# Fitting an antibody to a PemK/MazF family toxin

How do you grip a surface where acids and bases sit side by side, mostly on loops, with little hydrophobic area between them? Every polar group that a binder buries gives up water and needs a partner in return. That was the problem posed by this PemK/MazF family toxin, from a type II toxin-antitoxin system of Actinomycetes.

Here is the target: MSRGDGRSHAWLPRKKGEPGEPFLPKIGELYLVSTIIYGYDPAADRPAVVITVPSNPAARSPIQIVTRTSKYVPGVAHPADLSLKCDRDGVFSDLKSVEQQLWRPQNVEYIGTLPDPYLSDVLRRFS

And here is the starting antibody Fv: VH: EVQLLESGGGLVQPGGSLRLSCAASGFTVEDFFMSWVRQAPGKGLEWVSSIRQDPDDTYYADSVKGRFTISRDNSKNTLYLQMNSLRAEDTAVYYCARIPLVATRDPGNQTVWGQGTTVTVSS VL: QAVLTQPASLSASPGASASLTCTLRSGIDVDDSSIYWYQQKPGSPPQYLLRYDSDSLKQQGSGVPSRFSGSKDASANAGILLISGLQSEDEADYYCMILYSNRLVFGGGTKLTVL

Folding the sequences together gives this model.
């Protein structure tokens, strides 16, 4: 069945609970995300914090994330935290939008929840 | 158990065509970045083509663009490589590979290779 | 101007360690790369060994012994496959790979000989 967006329906609909079903994260959750899904080269796995989630899944609004880098750039500084797979000091620096259909267990891995004050600082800066 | 099984290789004359198939079992092919990789006799691995989860997102090595077409049939859980206008330099073992986008803790979410199918392009 | 460069061959003694390098070309930072490693024995398909981005962001292939490990040498702009406690069955070709521009980019491979 077409998803009604006028584009390819490459992602076949799945029933709730089937393997590979898209899911919605919660604001403040930190995920490991491949940078290939938003076009960065080369591909790398990077932590990203969820800052916007659609209240209605049928709305097809994207999930917004802020990606974390160890590069020296403007953003919200975040110290190393091995419990969140963050080996080095880093910065939450780039707002990205990810289509809901790409938010699948095969494409992202939950790694934790970003604690305050870092989550509050990210929300203030990027919302 | 995760498996990839290639078929469709054979001997073909230059200018000919072949269609390779890669039947997947133990996982859903549309969930992964799927690729064809070839290896000429005595040579290294050479990427040929990939298809992302969106089947319109296809990518080709410069050496095969316009001649090869990657596709998949989700109802048959099978990846295809249509090879047209074959040349002697296309002679190789052709592998399909499943490439996960992210390194997850799930051991079932790893790179998987098929056994390969041999294509020989010779007069 | 190869994207990934590997030495063509490397020899090491049984019981020793081998460091196999995968050097990225200028303009591609190894610290921005997730590096995949594959082993291939004669007459066989490649086999996944591991994927390394950092010590917290890595994956060992199923059944791959822990004596195989990944690392990076940022000063050399290179990924490293370390094989410790070399055994005769480690004699094989080893390929590194990255995903770049939605392409799989392989190194040329290193033939490891265990003597």

Numbering runs sequentially along each chain rather than by an antibody scheme. All structures and binding effects here came from computational prediction, not from experiments. Each step edited the best design so far, called the reference.

## Around the antibody's loops

Step 1, heavy-chain T104K with light-chain D32G/D55R/N102R, scored far below the reference. Light-chain D32 had formed a salt bridge with target K71, which glycine cannot do. The variant could not be placed reliably, however, so no single edit could be blamed.

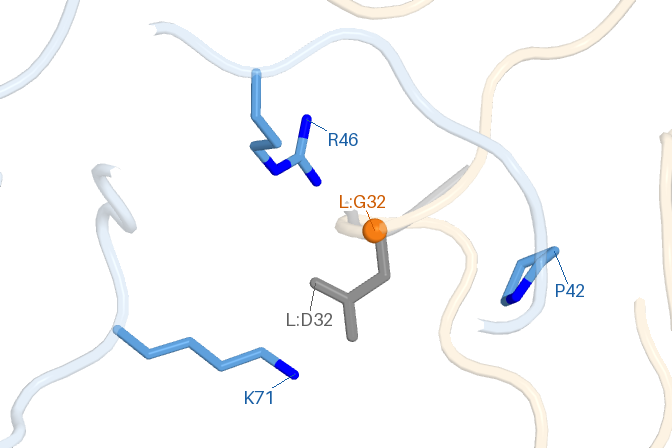
Light-chain D32G beside target P42, R46 and K71, with the old side chain gray, the new orange and target residues blue. These views use one predicted model apiece and draw its polar contacts as dashes; the text follows the consensus of the predictions, so the two can differ.

In step 2, heavy-chain R52W with light-chain D29Q/D55Y/L57D sharply reduced predicted binding. Light-chain D29 had paired with target K71, and light-chain L57 had rested against target L32 and K85. No dependable complex emerged, though losing a charge pair and putting an acid beside a leucine were plausible costs.

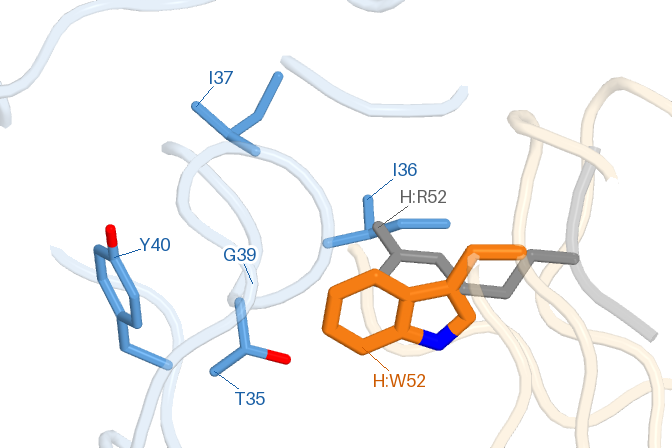
Heavy-chain R52W near target I36, I37 and Y40.

Step 3 combined heavy-chain R52V/V102R/N109E with light-chain S34I and was expected to give a much weaker binder. Heavy-chain V102 had nestled among target L32, D45, N107 and V108. Arginine may have been too long and too charged for that spot, but the new geometry was uncertain.

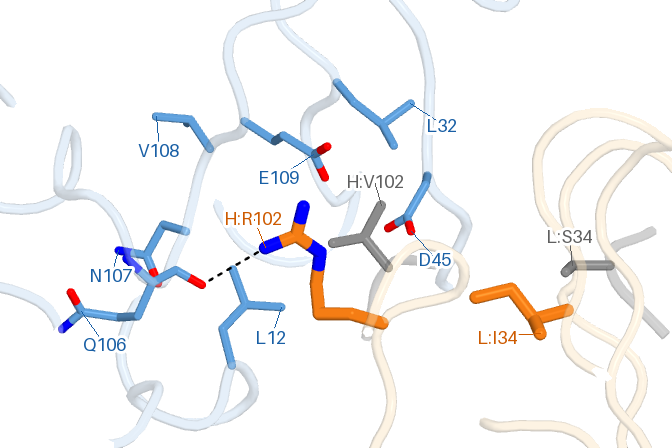
Heavy-chain V102R and light-chain S34I with target L32, D45, N107 and V108.

Step 4, heavy-chain L101D with light-chain S33K/D53F/L99P, also scored far below the reference and gave no trustworthy structure. Light-chain L99 had shared a backbone hydrogen bond with target A43, and light-chain D53 a salt bridge with target R46. Proline lacks an amide hydrogen and phenylalanine a charge, so either link could have suffered.

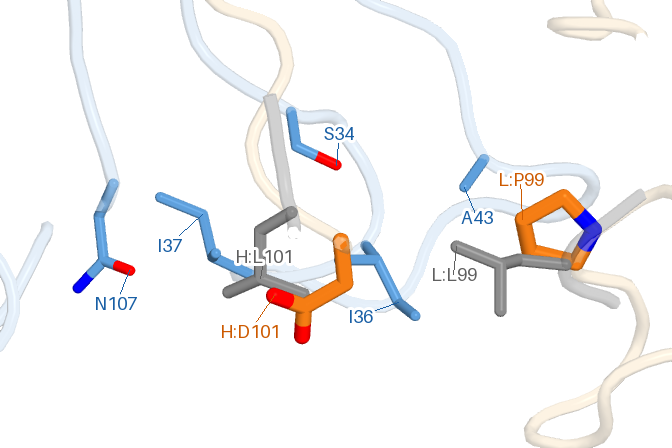
Heavy-chain L101D and light-chain L99P, overlaid on the earlier pose, near target S34, I36 and A43.

With heavy-chain L101T/R105H and light-chain S33Y in step 5, predicted binding was greatly reduced. The original residues had touched target I36, E109 and P42, respectively. Without a credible new arrangement, the cause stayed open.

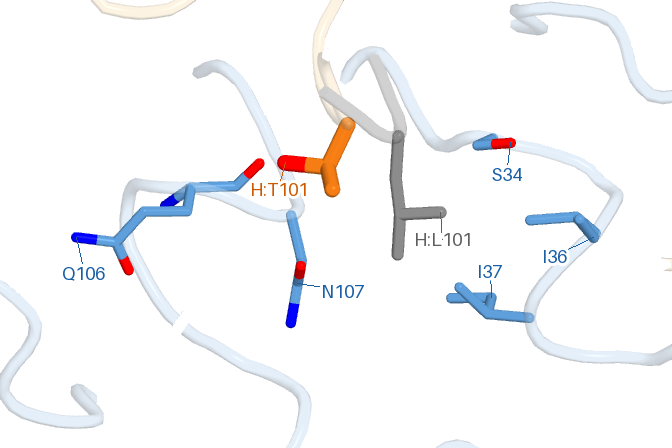
Heavy-chain L101T, overlaid on the earlier pose, near target S34, I36 and Q106.

## CDR-H3 and target E109

Step 6 made heavy-chain T104S alone, and predicted binding was essentially unchanged. Threonine had leaned on target E109, whereas serine hydrogen-bonded to it. Along with small shifts elsewhere, this seemed an even trade, and the starting design remained the reference.

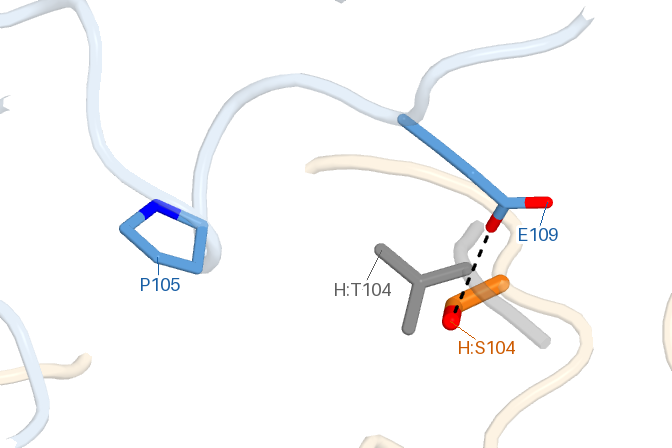
Heavy-chain T104S beside target P105 and E109.

Step 7, heavy-chain T104K/R105N with light-chain Y100I, scored above the reference and replaced it. The lysine lay along target E109 and hydrogen-bonded to the backbone of target P105, while the isoleucine kept tyrosine's contacts with target D41 and P42.

Heavy-chain R105 had formed a salt bridge with target E109 but also sat near the positive K85; asparagine made no lasting contact. Relief of that repulsion may have helped, although the edits were not separated. Notice that heavy-chain T104K had also appeared in step 1: a group's result is no verdict on each member.

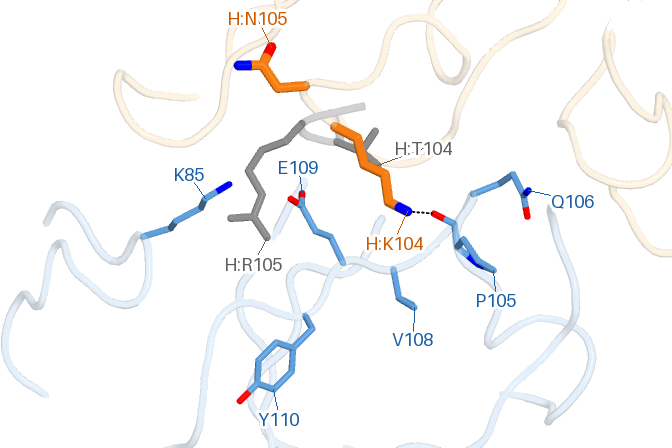
Heavy-chain T104K/R105N among target K85, P105, E109 and Y110.

## CDR-L2 and target D45, K85 and D87

In step 8, light-chain L57R improved predicted binding and was carried forward. Arginine preserved leucine's packing against target L32 and K85, then added hydrogen bonds to the backbones of target D45 and K85 and a salt bridge to target D87. Its hydrocarbon stem apparently did leucine's job while its tip found enough partners to offset the nearby target R46. Because this edit stood alone, it earned the credit.

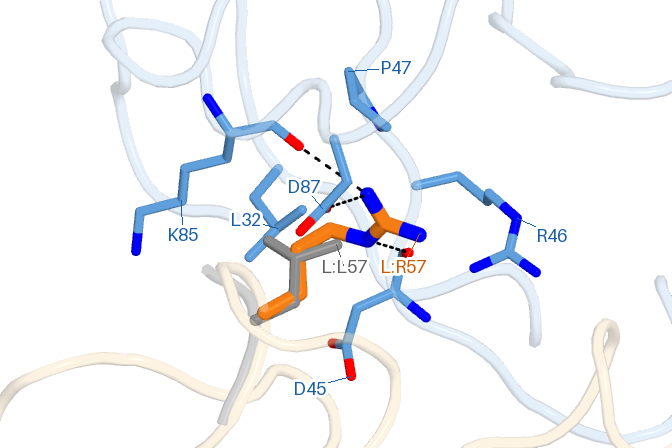
Light-chain L57R among target L32, D45, R46, K85 and D87.

## The heavy chain around target Q106

Step 9, heavy-chain P100W/K104S/N109K with light-chain I100Y, was expected to give a stronger binder and became the reference. Where proline had made no stable contact, tryptophan lay against target P105 and Q106. The serine hydrogen-bonded to target E109, the new lysine formed a salt bridge with it, and the restored tyrosine still met target D41 and P42.

The backbones of heavy-chain F33, I99 and L101 also gained hydrogen bonds to target Q106. This suggested that the loops had settled more closely around it, an effect belonging to the edits as a group.

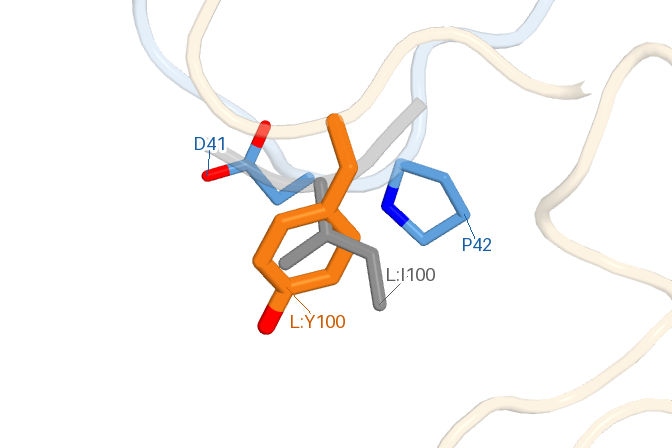
Light-chain I100Y beside target D41 and P42.

Step 10, heavy-chain T28Q/D31Q/L101G with light-chain S34I, scored far below that reference. Heavy-chain Q31 lacked aspartate's salt bridges to target R14 and R104, and glycine only grazed target Q106, which leucine had held through packing and a backbone bond. Heavy-chain F33 and I99 lost their bonds to it too, and the light-chain isoleucine gave up serine's hydrogen bonds to target D45. Any of these losses could have mattered.

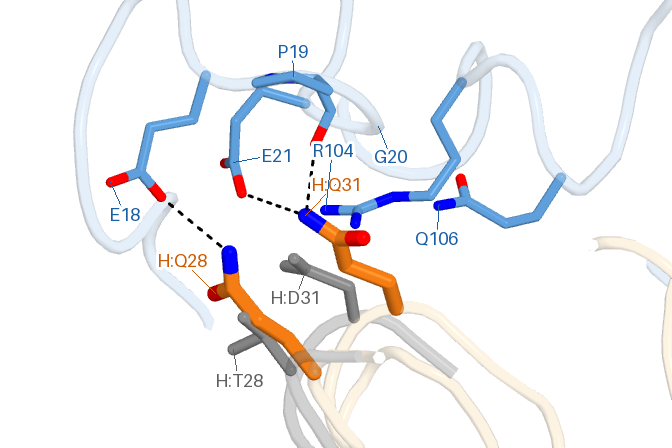
Heavy-chain T28Q/D31Q, with the old binder overlaid on the new pose, near target E18, G20, R104 and Q106.

## Target R46 and the flanks of the site

Light-chain D53W, alone in step 11, greatly reduced predicted binding. Aspartate had paired with target R46 and hydrogen-bonded to the backbone of target D45. Tryptophan merely brushed target A44, D87 and R88, and the antibody shifted, losing heavy-chain bonds to target Q106. One small acid thus seemed to help position both chains.

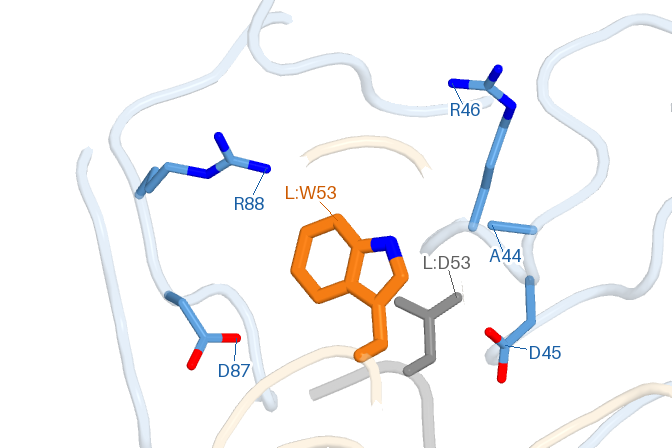
Light-chain D53W among target A44, D45, R46, D87 and R88.

Step 12, heavy-chain D31E/R52M/A103H with light-chain S56K, was expected to give a weaker binder. Glutamate retained the salt bridges to target R14 and R104, and histidine added packing against target L32 and K85. The lysine, however, lost serine's hydrogen bonds to target K85 and D87, perhaps costing more than the extra packing repaid.

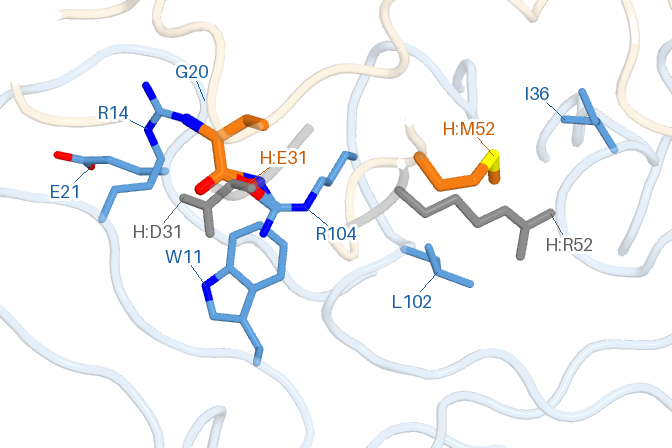
Heavy-chain D31E/R52M with target R14, I36, L102 and R104.

Light-chain Y100S in step 13 left predicted binding about level and was not kept. A hydrogen bond to target D41 replaced the ring's contact with target D41 and P42. Isoleucine had also fitted here, so the position appeared tolerant.

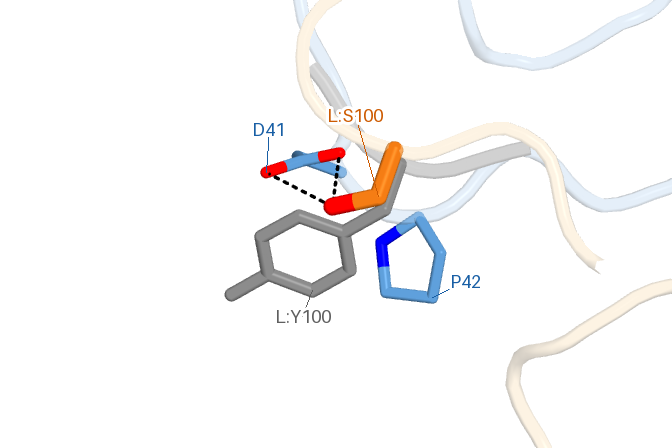
Light-chain Y100S beside target D41 and P42.

Step 14, heavy-chain I99T/N105R with light-chain D53N/N102E, scored far below the reference. It neutralized the acid facing target R46 and restored the arginine once close to target K85. Both concerns echoed earlier steps, but the complex was too uncertain to confirm either.

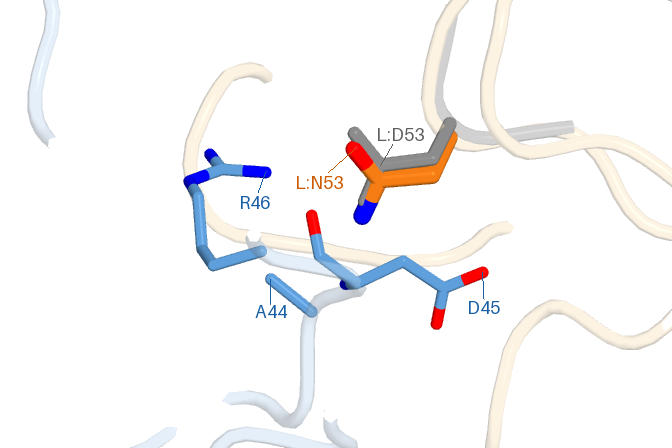
Light-chain D53N, overlaid on the earlier pose, near target A44, D45 and R46.

For step 15, heavy-chain P107K/K109N with light-chain R57Y, predicted binding was much reduced. Heavy-chain K109 and light-chain R57 had formed salt bridges with target E109 and D87, respectively. Their neutral replacements could not, a possible explanation in the absence of a reliable structure.

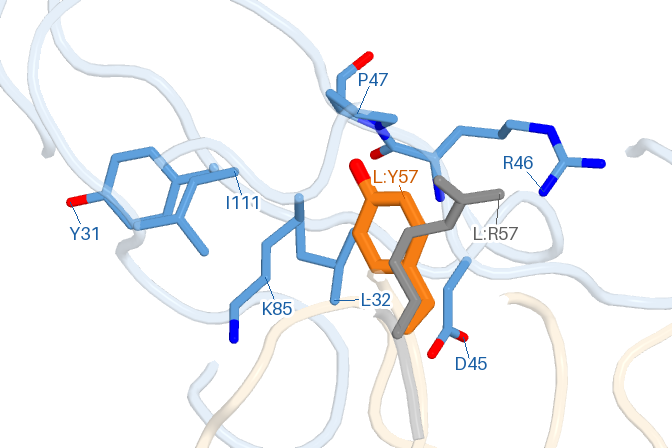
Light-chain R57Y, overlaid on the earlier pose, near target L32, D45, R46 and K85.

Step 16 joined heavy-chain G26E/F32V/F33L to light-chain D32A and scored far below the reference. Heavy-chain G26 had bonded backbone to backbone with target E18, the phenylalanines had engaged target Q106, and light-chain D32 had bridged target R46 and K71. The variant's placement was unresolved, so the damage could not be traced.

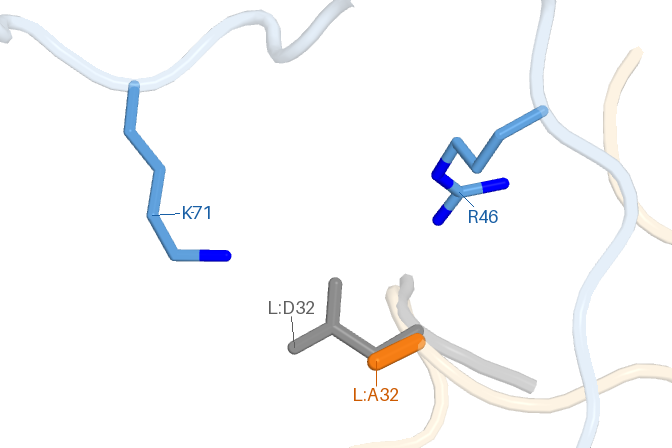
Light-chain D32A, overlaid on the earlier pose, near target R46 and K71.

## The whole interface

The best design came from step 9 and was expected to be a far stronger binder than the start, with a confidently modelled interface. It carried heavy-chain P100W/T104S/R105N/N109K and light-chain L57R.

Here is its sequence: VH: EVQLLESGGGLVQPGGSLRLSCAASGFTVEDFFMSWVRQAPGKGLEWVSSIRQDPDDTYYADSVKGRFTISRDNSKNTLYLQMNSLRAEDTAVYYCARIWLVASNDPGKQTVWGQGTTVTVSS VL: QAVLTQPASLSASPGASASLTCTLRSGIDVDDSSIYWYQQKPGSPPQYLLRYDSDSRKQQGSGVPSRFSGSKDASANAGILLISGLQSEDEADYYCMILYSNRLVFGGGTKLTVL

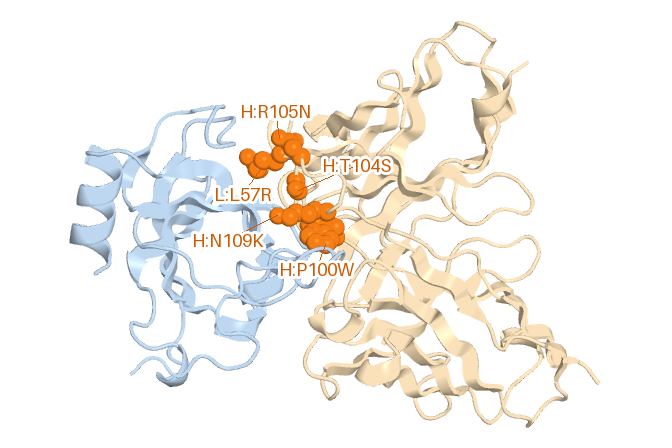
The final complex, with the target pale blue, the binder pale orange and side chains that differ from the start as orange spheres.

So what did this target want? The clearest predictions favored arginine at light-chain 57, reaching past target L32 to D87, and aspartate at light-chain 53, facing target R46. Grouped edits suggested keeping acids at heavy-chain 31 and light-chain 32 against the target's basic residues, and small hydrogen-bonding serines at light-chain 34 and 56.

In CDR-H3, the predictions favored hydrophobic heavy-chain W100, L101 and V102 along target P105 to V108, with backbone bonds to target Q106. They also favored a combination of heavy-chain S104 and K109 serving target E109 and a neutral residue at heavy-chain 105. Light-chain 100 left room for choice.

They disfavored bulk at light-chain 53 and, less certainly, shrinking or charging the hydrophobic center of CDR-H3 and removing the partners of target R46, D87 and E109.